# Interface edits in an antibody Fv against a Nocardia DUF4873 protein

The starting design was an antibody Fv modelled against the strands and an adjoining loop of a DUF4873 domain-containing protein from Nocardia. All structures and binding effects described here came from computation rather than measurement.

Target sequence: MSFGHGHENDHFDGYAGAAELTVGETPLRVEVTMRGFFHPADGRYQWYGRVVSDDLAELVGSRKSQVSIRTEHGSASATVWEPDLWGRYRIRGFGMPPFEISGIADEEN

Starting design: VH: QVQLVQSGAEMKKPGASVKVSCKASGYTFTDSAIHWVRQAPGQGLEWMGWIIPGNGKTNYAQKFQDWVTMTRDTSINTAYMELRLRSDDTAVYYCARDVRHKIPNSLWDWGQGTLVTVSS VL: DIQMTQSPSFLSASVGDRVTITCRASQGIDNYLAWYQQKPGKAPKLLIYAADELQRGVPSRFGGSGSGTEFTLTISSLQPEDFATYYCQQEKGKTLTFGPGTKVEIK

Here is the predicted structure of the unmutated complex.
């Protein structure tokens, strides 16, 4: 539970760890690193990250693909596309992320 | 503390080559990529390419593909950029660090720059 | 290739002014955009990554916004140390591209 004491994590929500990424009907076990934040001007939560997978290239290539991602904390729809210089795929979603949002408060004043 | 320290200024003629060094400290050299970015006098930043020191892979911007060679020596934590010079290659050349464990491919740390002057 | 533009190319402003700089990409780049500050004779410094995330140590008067093809950098109250050139940078696949820069000068 001691999440609020990570001093480098005090200013963002996120997740790093294992996940299941489903492309079409094909489930893949992947490693992800994701962050999220609220856009007050946009009015919705956004989240983004990178996906490490040996198998994703064969299913997706460089195209934008709609996927489902599941972690121990939840599931969500997302888009994945083209790998970066490290071979990690880009991922982004909107709304409820597949991880816990620890920072609920905006400045209610 | 991450530092990228580059070799000193060079004065060259067209047709010569220059090899600029970038010595890294404060992090595990093989866990980052080194990008090279140049800036001609009064001009903007121009991305030249990257090298991944851990495996030696490179990727060059198309403009530089036949002109630049990027290498590294992991025993002394140093990246190199070698460029076959034309008269319009006068610029400050920067190395910059892209960190594998960060989500974006942004340039988190920069060297101080190396002025290469090409005069005919 | 993705082409990047910035507007304005030059901006004259006073201490305390609110400054807005725009960067446009020729194709959608989602939120994978960074902003750099460069002072004369110095290397660029990363200010903002992922469109709106402030780098550690960057003053809160700096802010980024946007997604897709249009992005802004805002300085809410310009300070003397903010007179510099600002560059946006996108990433696509395995490459990077910089915008042409916006020079902010003292009025």
């Amino acid at each position: 539970m001691s999440f609020g004491h990570g001093h480098e994590n005090d200013h963002f929500d996120g997740y790093a760890g294992a996940a299941e990424l489903t492309v079409g009907e094909t489930p893949l076990r992947v490693e992800v690193t994701m962050r999220g934040f609220f856009h007050p001007a946009d009015g919705r939560y956004q989240w983004y990250g990178r996906v490490v997978s040996d198998d994703l290239a064969e299913l997706v290539g460089s195209r934008k693909s709609q996927v489902s991602i599941r972690t121990e904390h939840g599931s969500a729809s997302a888009t994945v596309w083209e790998p970066d210089l490290w071979g990690r795929y880009r991922i982004r979603g909107f709304g409820m992320p597949p991880f816990e949002i620890s920072g609920i408060a905006d400045e209610e004043n | 503390q991450v530092q990228l320290v580059q070799s000193g200024a060079e004065m060259k003629k067209p047709g010569a080559s220059v090899k600029v060094s970038c010595k890294a400290s404060g992090y595990t050299f093989t866990d980052s990529a080194i990008h090279w970015v140049r800036q001609a006098p009064g001009q903007g930043l121009e991305w030249m390419g990257w090298i991944i020191p851990g495996n030696g892979k490179t990727n060059y911007a198309q403009k530089f593909q036949d002109w630049v060679t990027m290498t590294r020596d992991t025993s002394i934590n140093t990246a190199y950029m070698e460029l076959r010079l034309r008269s319009d290659d006068t610029a400050v050349y920067y190395c910059a660090r892209d960190v594998r464990h960060k989500i974006p491919n942004s340039l988190w740390d920069w060297g101080q720059g190396t002025l290469v002057t090409v005069s005919s | 290739d993705i082409q990047m533009t910035q507007s304005p190319s030059f901006l004259s402003a006073s201490v305390g002014d609110r400054v807005t700089i725009t960067c446009r990409a020729s194709q959608g780049i989602d939120n994978y955009l960074a902003w750099y500050q460069q002072k004369p004779g110095k290397a660029p410094k990363l200010l903002i990554y992922a469109a709106d995330e402030l780098q550690r140590g960057v003053p809160s008067r700096f802010g980024g916004s946007g997604s897709g093809t249009e992005f802004t950098l805002t300085i809410s109250s310009l300070q003397p140390e903010d007179f510099a050139t600002y560059y946006c940078q996108q990433e696509k696949g395995k490459t990077l591209t910089f915008g042409p820069g916006t020079k902010v000068e003292i009025k």

Numbering is sequential along each chain. Binder residues are labelled heavy or light, and all others belong to the target.

Heavy Ala33, Trp50, Ile52 and Arg100 gathered around the target's Leu85–Trp86 loop, while heavy Ile103 reached from CDR-H3 onto the strands. Light Tyr32 lay against Arg50, Trp81 and Arg90, and the acidic light Asp30, Glu53 and Glu91 paired with basic target side chains. Each step was made from, and compared with, the best design so far, termed the reference.

## The CDR loops and the arginine-rich strands

Step 1 combined heavy Asp98→Pro in CDR-H3 with light Gly93→Asp in CDR-L3. The predicted binding outcome, relative to the reference, was a large loss. Heavy Asp98 had only grazed the target loop, whereas the light Gly93 backbone had hydrogen-bonded to Glu82 and Arg90. The variant could not be placed reliably; either edit may have distorted its loop.

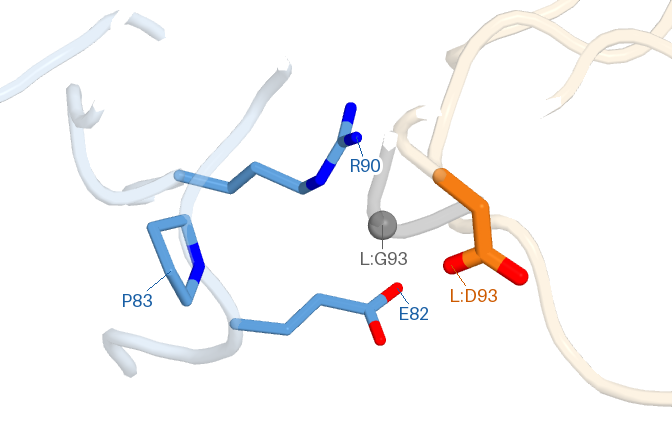
Light Gly93→Asp overlaid on the earlier pose near Glu82, Pro83 and Arg90, with the old residue gray, the new orange and the target blue. Here and below, any dashes link polar atoms that lie close in one sampled model; the description keeps to bonds found in a majority of the models.

Step 2 introduced heavy Ser32→Asn, light Asp30→Glu and light Tyr32→Arg. In predicted binding, the variant was severely impaired. Heavy Ser32 had been marginal, but light Asp30 had formed salt bridges with Lys64 and Arg92, and light Tyr32 had hydrogen-bonded to the Gly49 backbone. No dependable pose emerged, possibly because the new arginine faced target arginines.

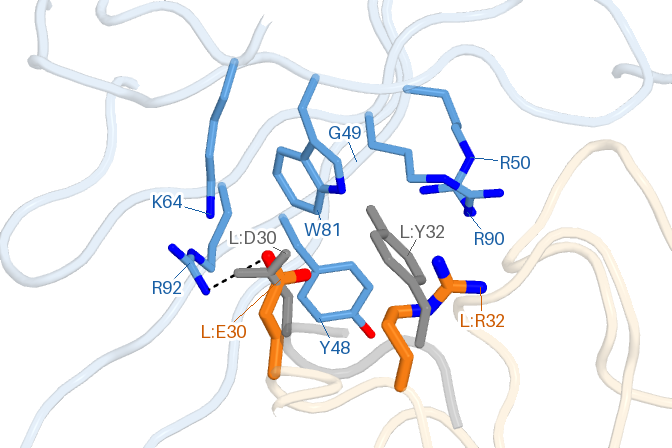
Light Tyr32→Arg and Asp30→Glu with Gly49, Arg50, Lys64, Trp81, Arg90 and Arg92.

Step 3 paired heavy Arg100→Ser with light Glu53→Ala. Of the two designs, the better predicted binder was the reference, by far. Heavy Arg100 had rested against Trp86, and light Glu53 had made a salt bridge with Arg35 and a hydrogen bond to Tyr48. The shorter side chains presumably surrendered these contacts, although the variant's placement was uncertain.

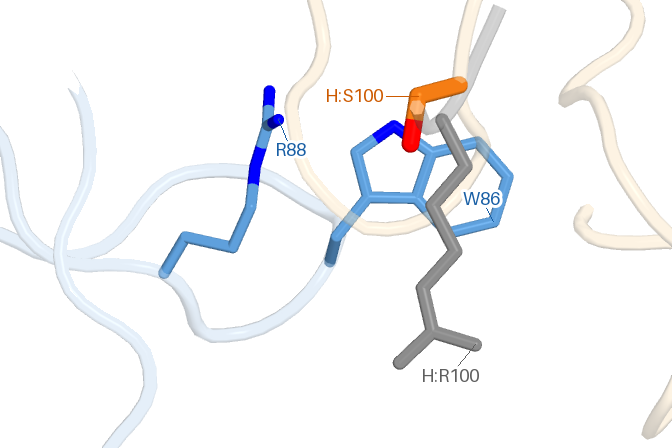
Heavy Arg100→Ser overlaid on the earlier pose beside Trp86 and Arg88.

Step 4 made light Glu53→Leu and light Arg56→Asn in CDR-L2. Against the reference, the computed outcome was a large loss of binding, with no well-defined pose. Light Arg56 had merely brushed His7 and Glu8, so removal of the charge facing Arg35 seemed the likelier cause, though it was not isolated.

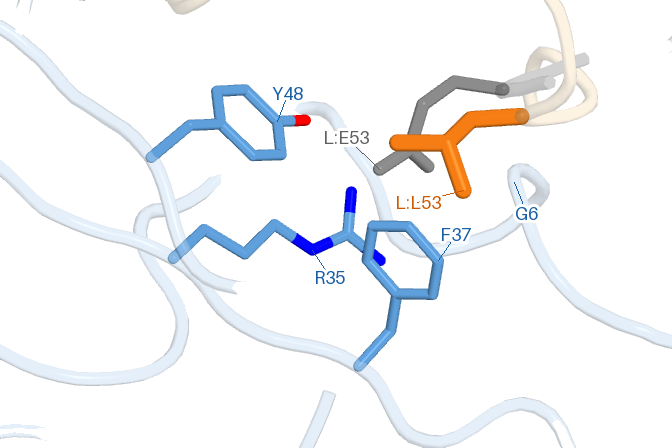
Light Glu53→Leu with Gly6, Arg35, Phe37 and Tyr48.

Step 5 tested light Tyr32→Glu alone, and modelled binding was impaired. The glutamate formed salt bridges with Arg50 and Arg90 but gave up the Gly49 hydrogen bond and the packing against Arg50 and Trp81. Heavy Ile103 also lost its backbone hydrogen bonds to Arg50 and Arg88. Complementary charge apparently could not replace an aromatic ring here.

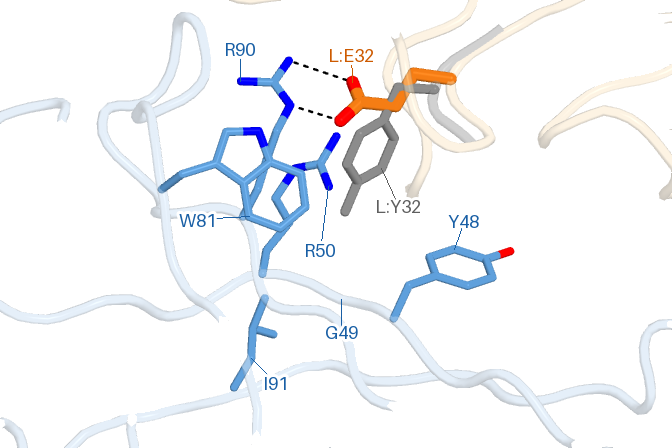
Light Tyr32→Glu among Gly49, Arg50, Trp81 and Arg90.

Step 6 joined heavy Pro104→Ser to light Asp30→Gln. Between reference and variant, the reference was expected to bind much better. Heavy Pro104 had scarcely met Arg50 but may have stiffened CDR-H3, and a neutral glutamine could not retain the salt bridges of light Asp30. No reliable pose was available to support either explanation.

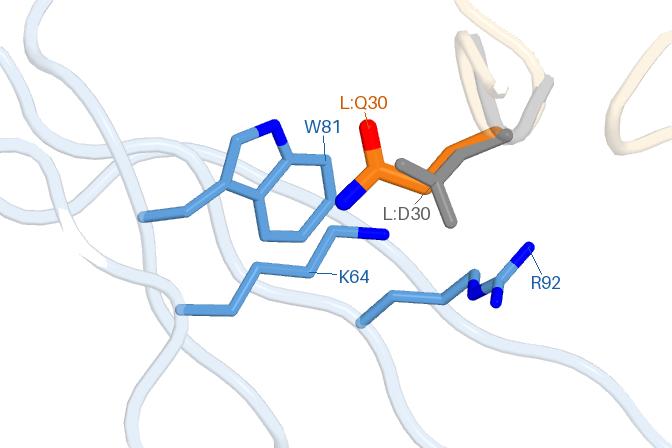
Light Asp30→Gln overlaid on the earlier pose near Lys64, Trp81 and Arg92.

Step 7 comprised heavy Ile103→Phe and light Lys94→Arg. The predicted result was a large loss relative to the reference. Heavy Ile103 had fitted against Thr33, Met34, Arg35, Tyr48 and Gly49, and light Lys94 against Asp84 and Leu85. The variant found no convincing placement, perhaps because one or both bulkier side chains did not fit.

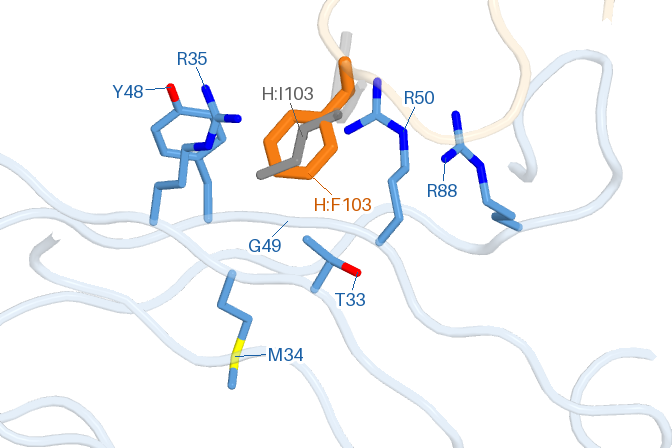
Heavy Ile103→Phe with Thr33, Met34, Arg35, Tyr48 and Gly49.

Step 8 brought together light Asn31→Tyr, Lys92→Ala and Lys94→Thr. Predicted binding was improved, and all three edits were carried forward. The pose shifted: light Tyr31 packed against Arg35, Phe37 and Tyr48, where asparagine had made little contact, and the light Ala92 backbone hydrogen-bonded to Arg50. Heavy Asn105 gained hydrogen bonds to Asp84 and Arg88, while light Thr94 and heavy Ile103 lost packing. The added ring and the removal of positive charge near a basic surface may both have helped.

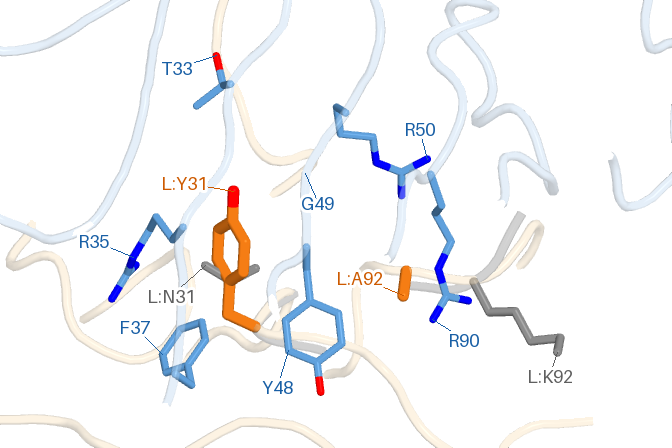
Light Asn31→Tyr and Lys92→Ala near Arg35, Phe37, Tyr48 and Arg50, with the old binder overlaid on the new pose.

## CDR-L1 on the strands and CDR-H1 at the target loop

Step 9 made light Tyr32→Phe. Of the two designs, the better predicted binder was the variant, which became the reference. The hydrogen bond to Gly49 gave way to packing against that residue, contact with Arg50 persisted, and the light Glu91 backbone gained a hydrogen bond to Arg50. In this pose, the ring seemed to matter more than its hydroxyl.

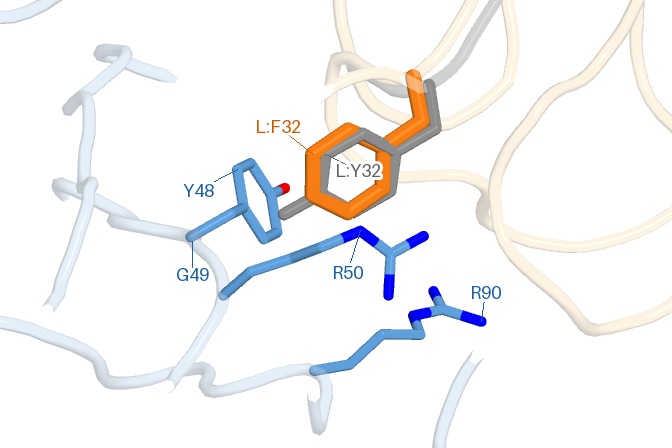
Light Tyr32→Phe with Tyr48, Gly49, Arg50 and Arg90.

Step 10 tested heavy Ala33→Glu in CDR-H1. Compared with the reference, the computed outcome was a large loss of binding. The alanine had sat against Trp86, and the variant had no trustworthy pose. A longer, charged side chain was probably ill suited to this close, nonpolar contact.

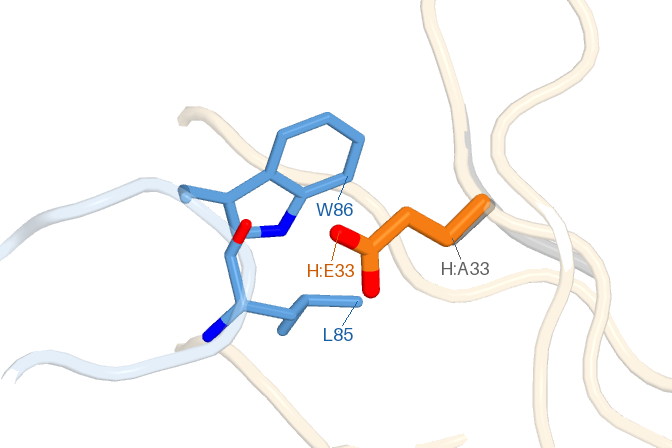
Heavy Ala33→Glu overlaid on the earlier pose beside Leu85 and Trp86.

Step 11 introduced light Tyr31→His, which left predicted binding impaired. Histidine kept Phe37 and Tyr48 but no longer packed against Arg35, and light Phe32 lost its packing with Gly49. New CDR-H3 contacts with Met1 and Ser2 did not compensate, suggesting that the larger ring covered this patch better.

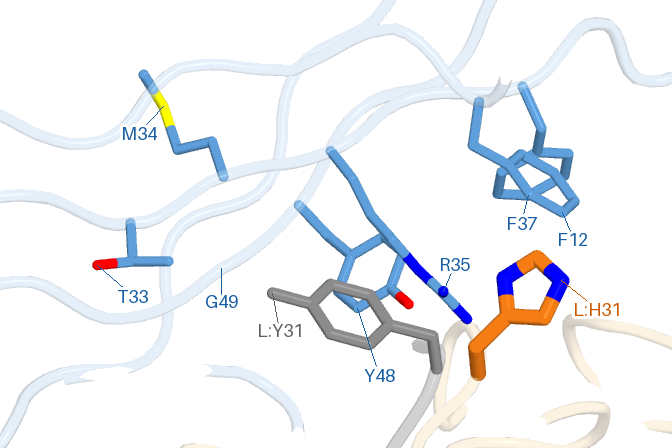
Light Tyr31→His with Arg35, Phe37, Tyr48 and Gly49.

Step 12 combined heavy Asp31→Glu, heavy Ala33→Arg and light Gly28→Leu. Of the pair, the reference was by far the better modelled binder. Contacts at heavy position 31 and light position 28 were unchanged. Heavy Arg33 lay against Leu85 and Trp86 and hydrogen-bonded to the Leu85 backbone, but heavy Ile52 lost its packing with both, and heavy Arg100 lost its bond to Arg88. The new arginine may have crowded out its neighbours.

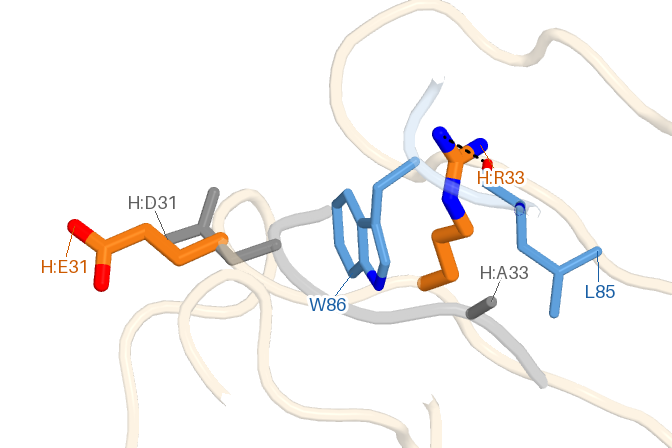
Heavy Ala33→Arg and Asp31→Glu beside Leu85 and Trp86.

## CDR-H3, CDR-L1 and CDR-H2

Step 13 paired heavy Arg100→Lys with heavy Lys102→Pro. The predicted outcome was a gain over the reference, and both edits were retained. Heavy Lys100 preserved the Trp86 packing and the backbone bond to Arg88, whereas heavy Pro102 lost its predecessor's bond to Arg88. Heavy Ile103 traded a hydrogen bond to Arg88 for packing, light Phe32 gained Arg90, and heavy Asn105 lost contacts with Asp84 and Leu85. This mixed exchange did not clearly explain the gain, though proline may have steadied the loop.

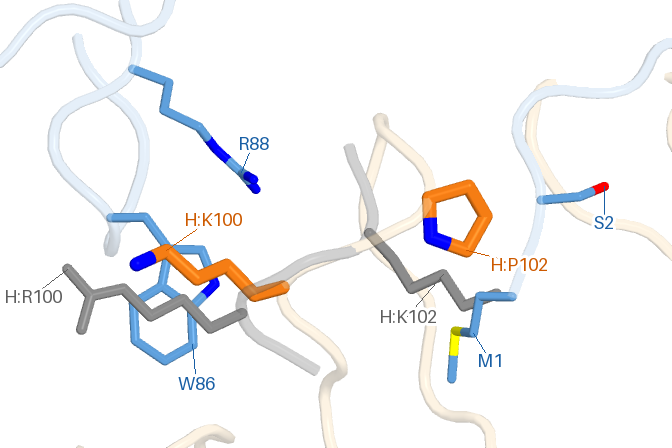
Heavy Arg100→Lys and Lys102→Pro with Met1, Ser2, Trp86 and Arg88.

Step 14 examined light Asp30→Glu alone. In computed binding, the variant was impaired. Aspartate had bridged to both Arg90 and Arg92; glutamate reached Trp81 but kept only the Arg90 salt bridge. Heavy Ile103 also lost its packing against Thr33, Arg50 and Arg88. Side-chain length thus appeared to matter even when charge was conserved.

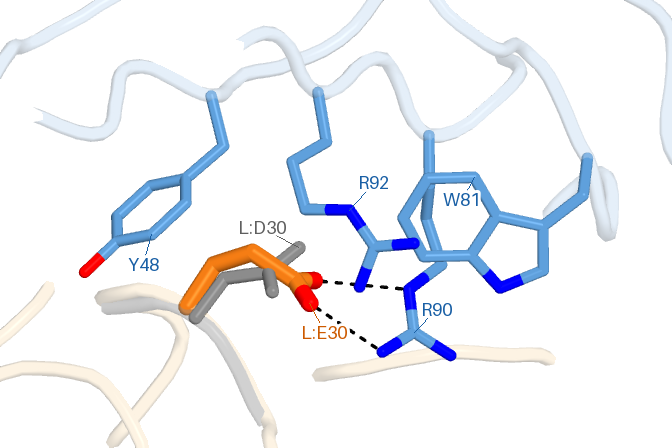
Light Asp30→Glu with Tyr48, Trp81, Arg90 and Arg92.

Step 15 comprised heavy Ile52→Thr, heavy Arg97→Ile and light Phe32→Trp. Between the two designs, the reference was predicted to bind far better. Heavy Thr52 only skimmed Leu85, where isoleucine had engaged both Leu85 and Trp86, and light Trp32 lacked the Arg90 contact. Heavy position 97 made no consistent target contact in either design but might have shaped CDR-H3. The contributions could not be separated.

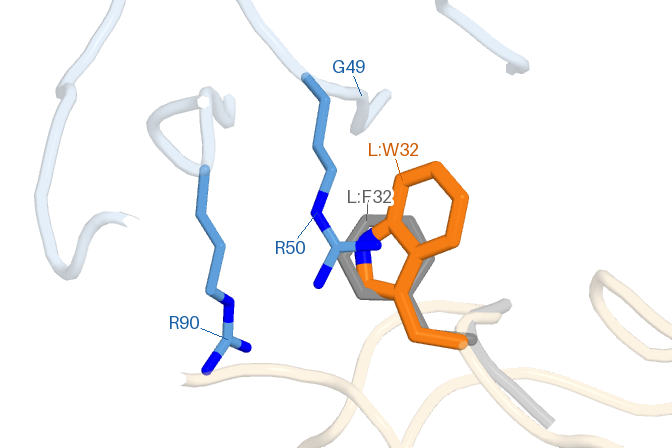
Light Phe32→Trp with Gly49, Arg50 and Arg90.

Step 16 made heavy Ile52→Leu in CDR-H2. The predicted binding outcome was essentially neutral, and the reference was kept. Leucine held Trp86 but not Leu85, and light Phe32 lost Arg90. A hydrophobic side chain of similar size appeared sufficient here.

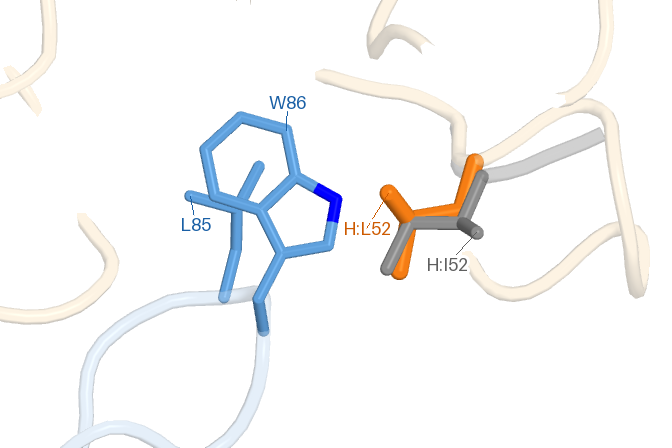
Heavy Ile52→Leu beside Leu85 and Trp86.

## The interface as a whole

The best design was that of step 13, predicted to bind far better than the start and modelled with a confident interface. It carried heavy Arg100→Lys and Lys102→Pro, together with light Asn31→Tyr, Tyr32→Phe, Lys92→Ala and Lys94→Thr.

Final design: VH: QVQLVQSGAEMKKPGASVKVSCKASGYTFTDSAIHWVRQAPGQGLEWMGWIIPGNGKTNYAQKFQDWVTMTRDTSINTAYMELRLRSDDTAVYYCARDVKHPIPNSLWDWGQGTLVTVSS VL: DIQMTQSPSFLSASVGDRVTITCRASQGIDYFLAWYQQKPGKAPKLLIYAADELQRGVPSRFGGSGSGTEFTLTISSLQPEDFATYYCQQEAGTTLTFGPGTKVEIK

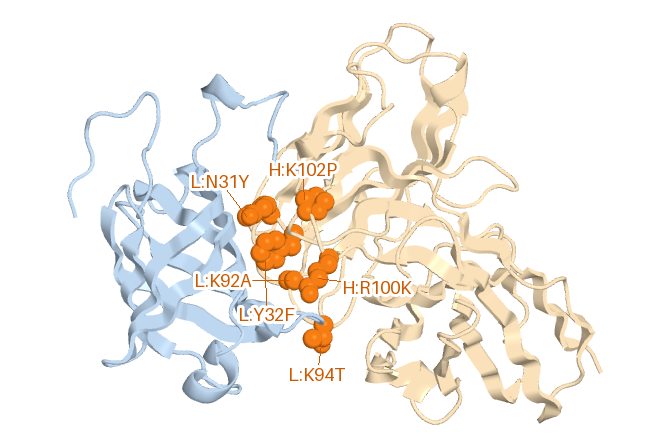
The final complex, with the target pale blue, the binder pale orange and side chains that differ from the start as orange spheres.

Around Leu85 and Trp86, the predictions favored a largely nonpolar cradle: small heavy Ala33, aromatic heavy Trp50, isoleucine or leucine at heavy position 52, and a long side chain at heavy position 100. Heavy Ile103, flanked by prolines, linked CDR-H3 to Thr33, Arg50 and Arg88.

On the strands, they favored light Tyr31 against Arg35, Phe37 and Tyr48, light Phe32 against Gly49, Arg50 and Arg90, and the short acid light Asp30 paired with Arg90 and Arg92. Small neutral residues at light positions 92 and 94 were supported only as part of a combined change.

Single edits argued against glutamate at heavy position 33 or light positions 30 and 32, and against histidine at light position 31. Combined edits cautioned, less specifically, against enlarging heavy Ala33 or Ile103 and against removing the acid at light position 53. Despite the target's many arginines, the predictions favored well-fitted rings and precisely placed acids over simply adding negative charge.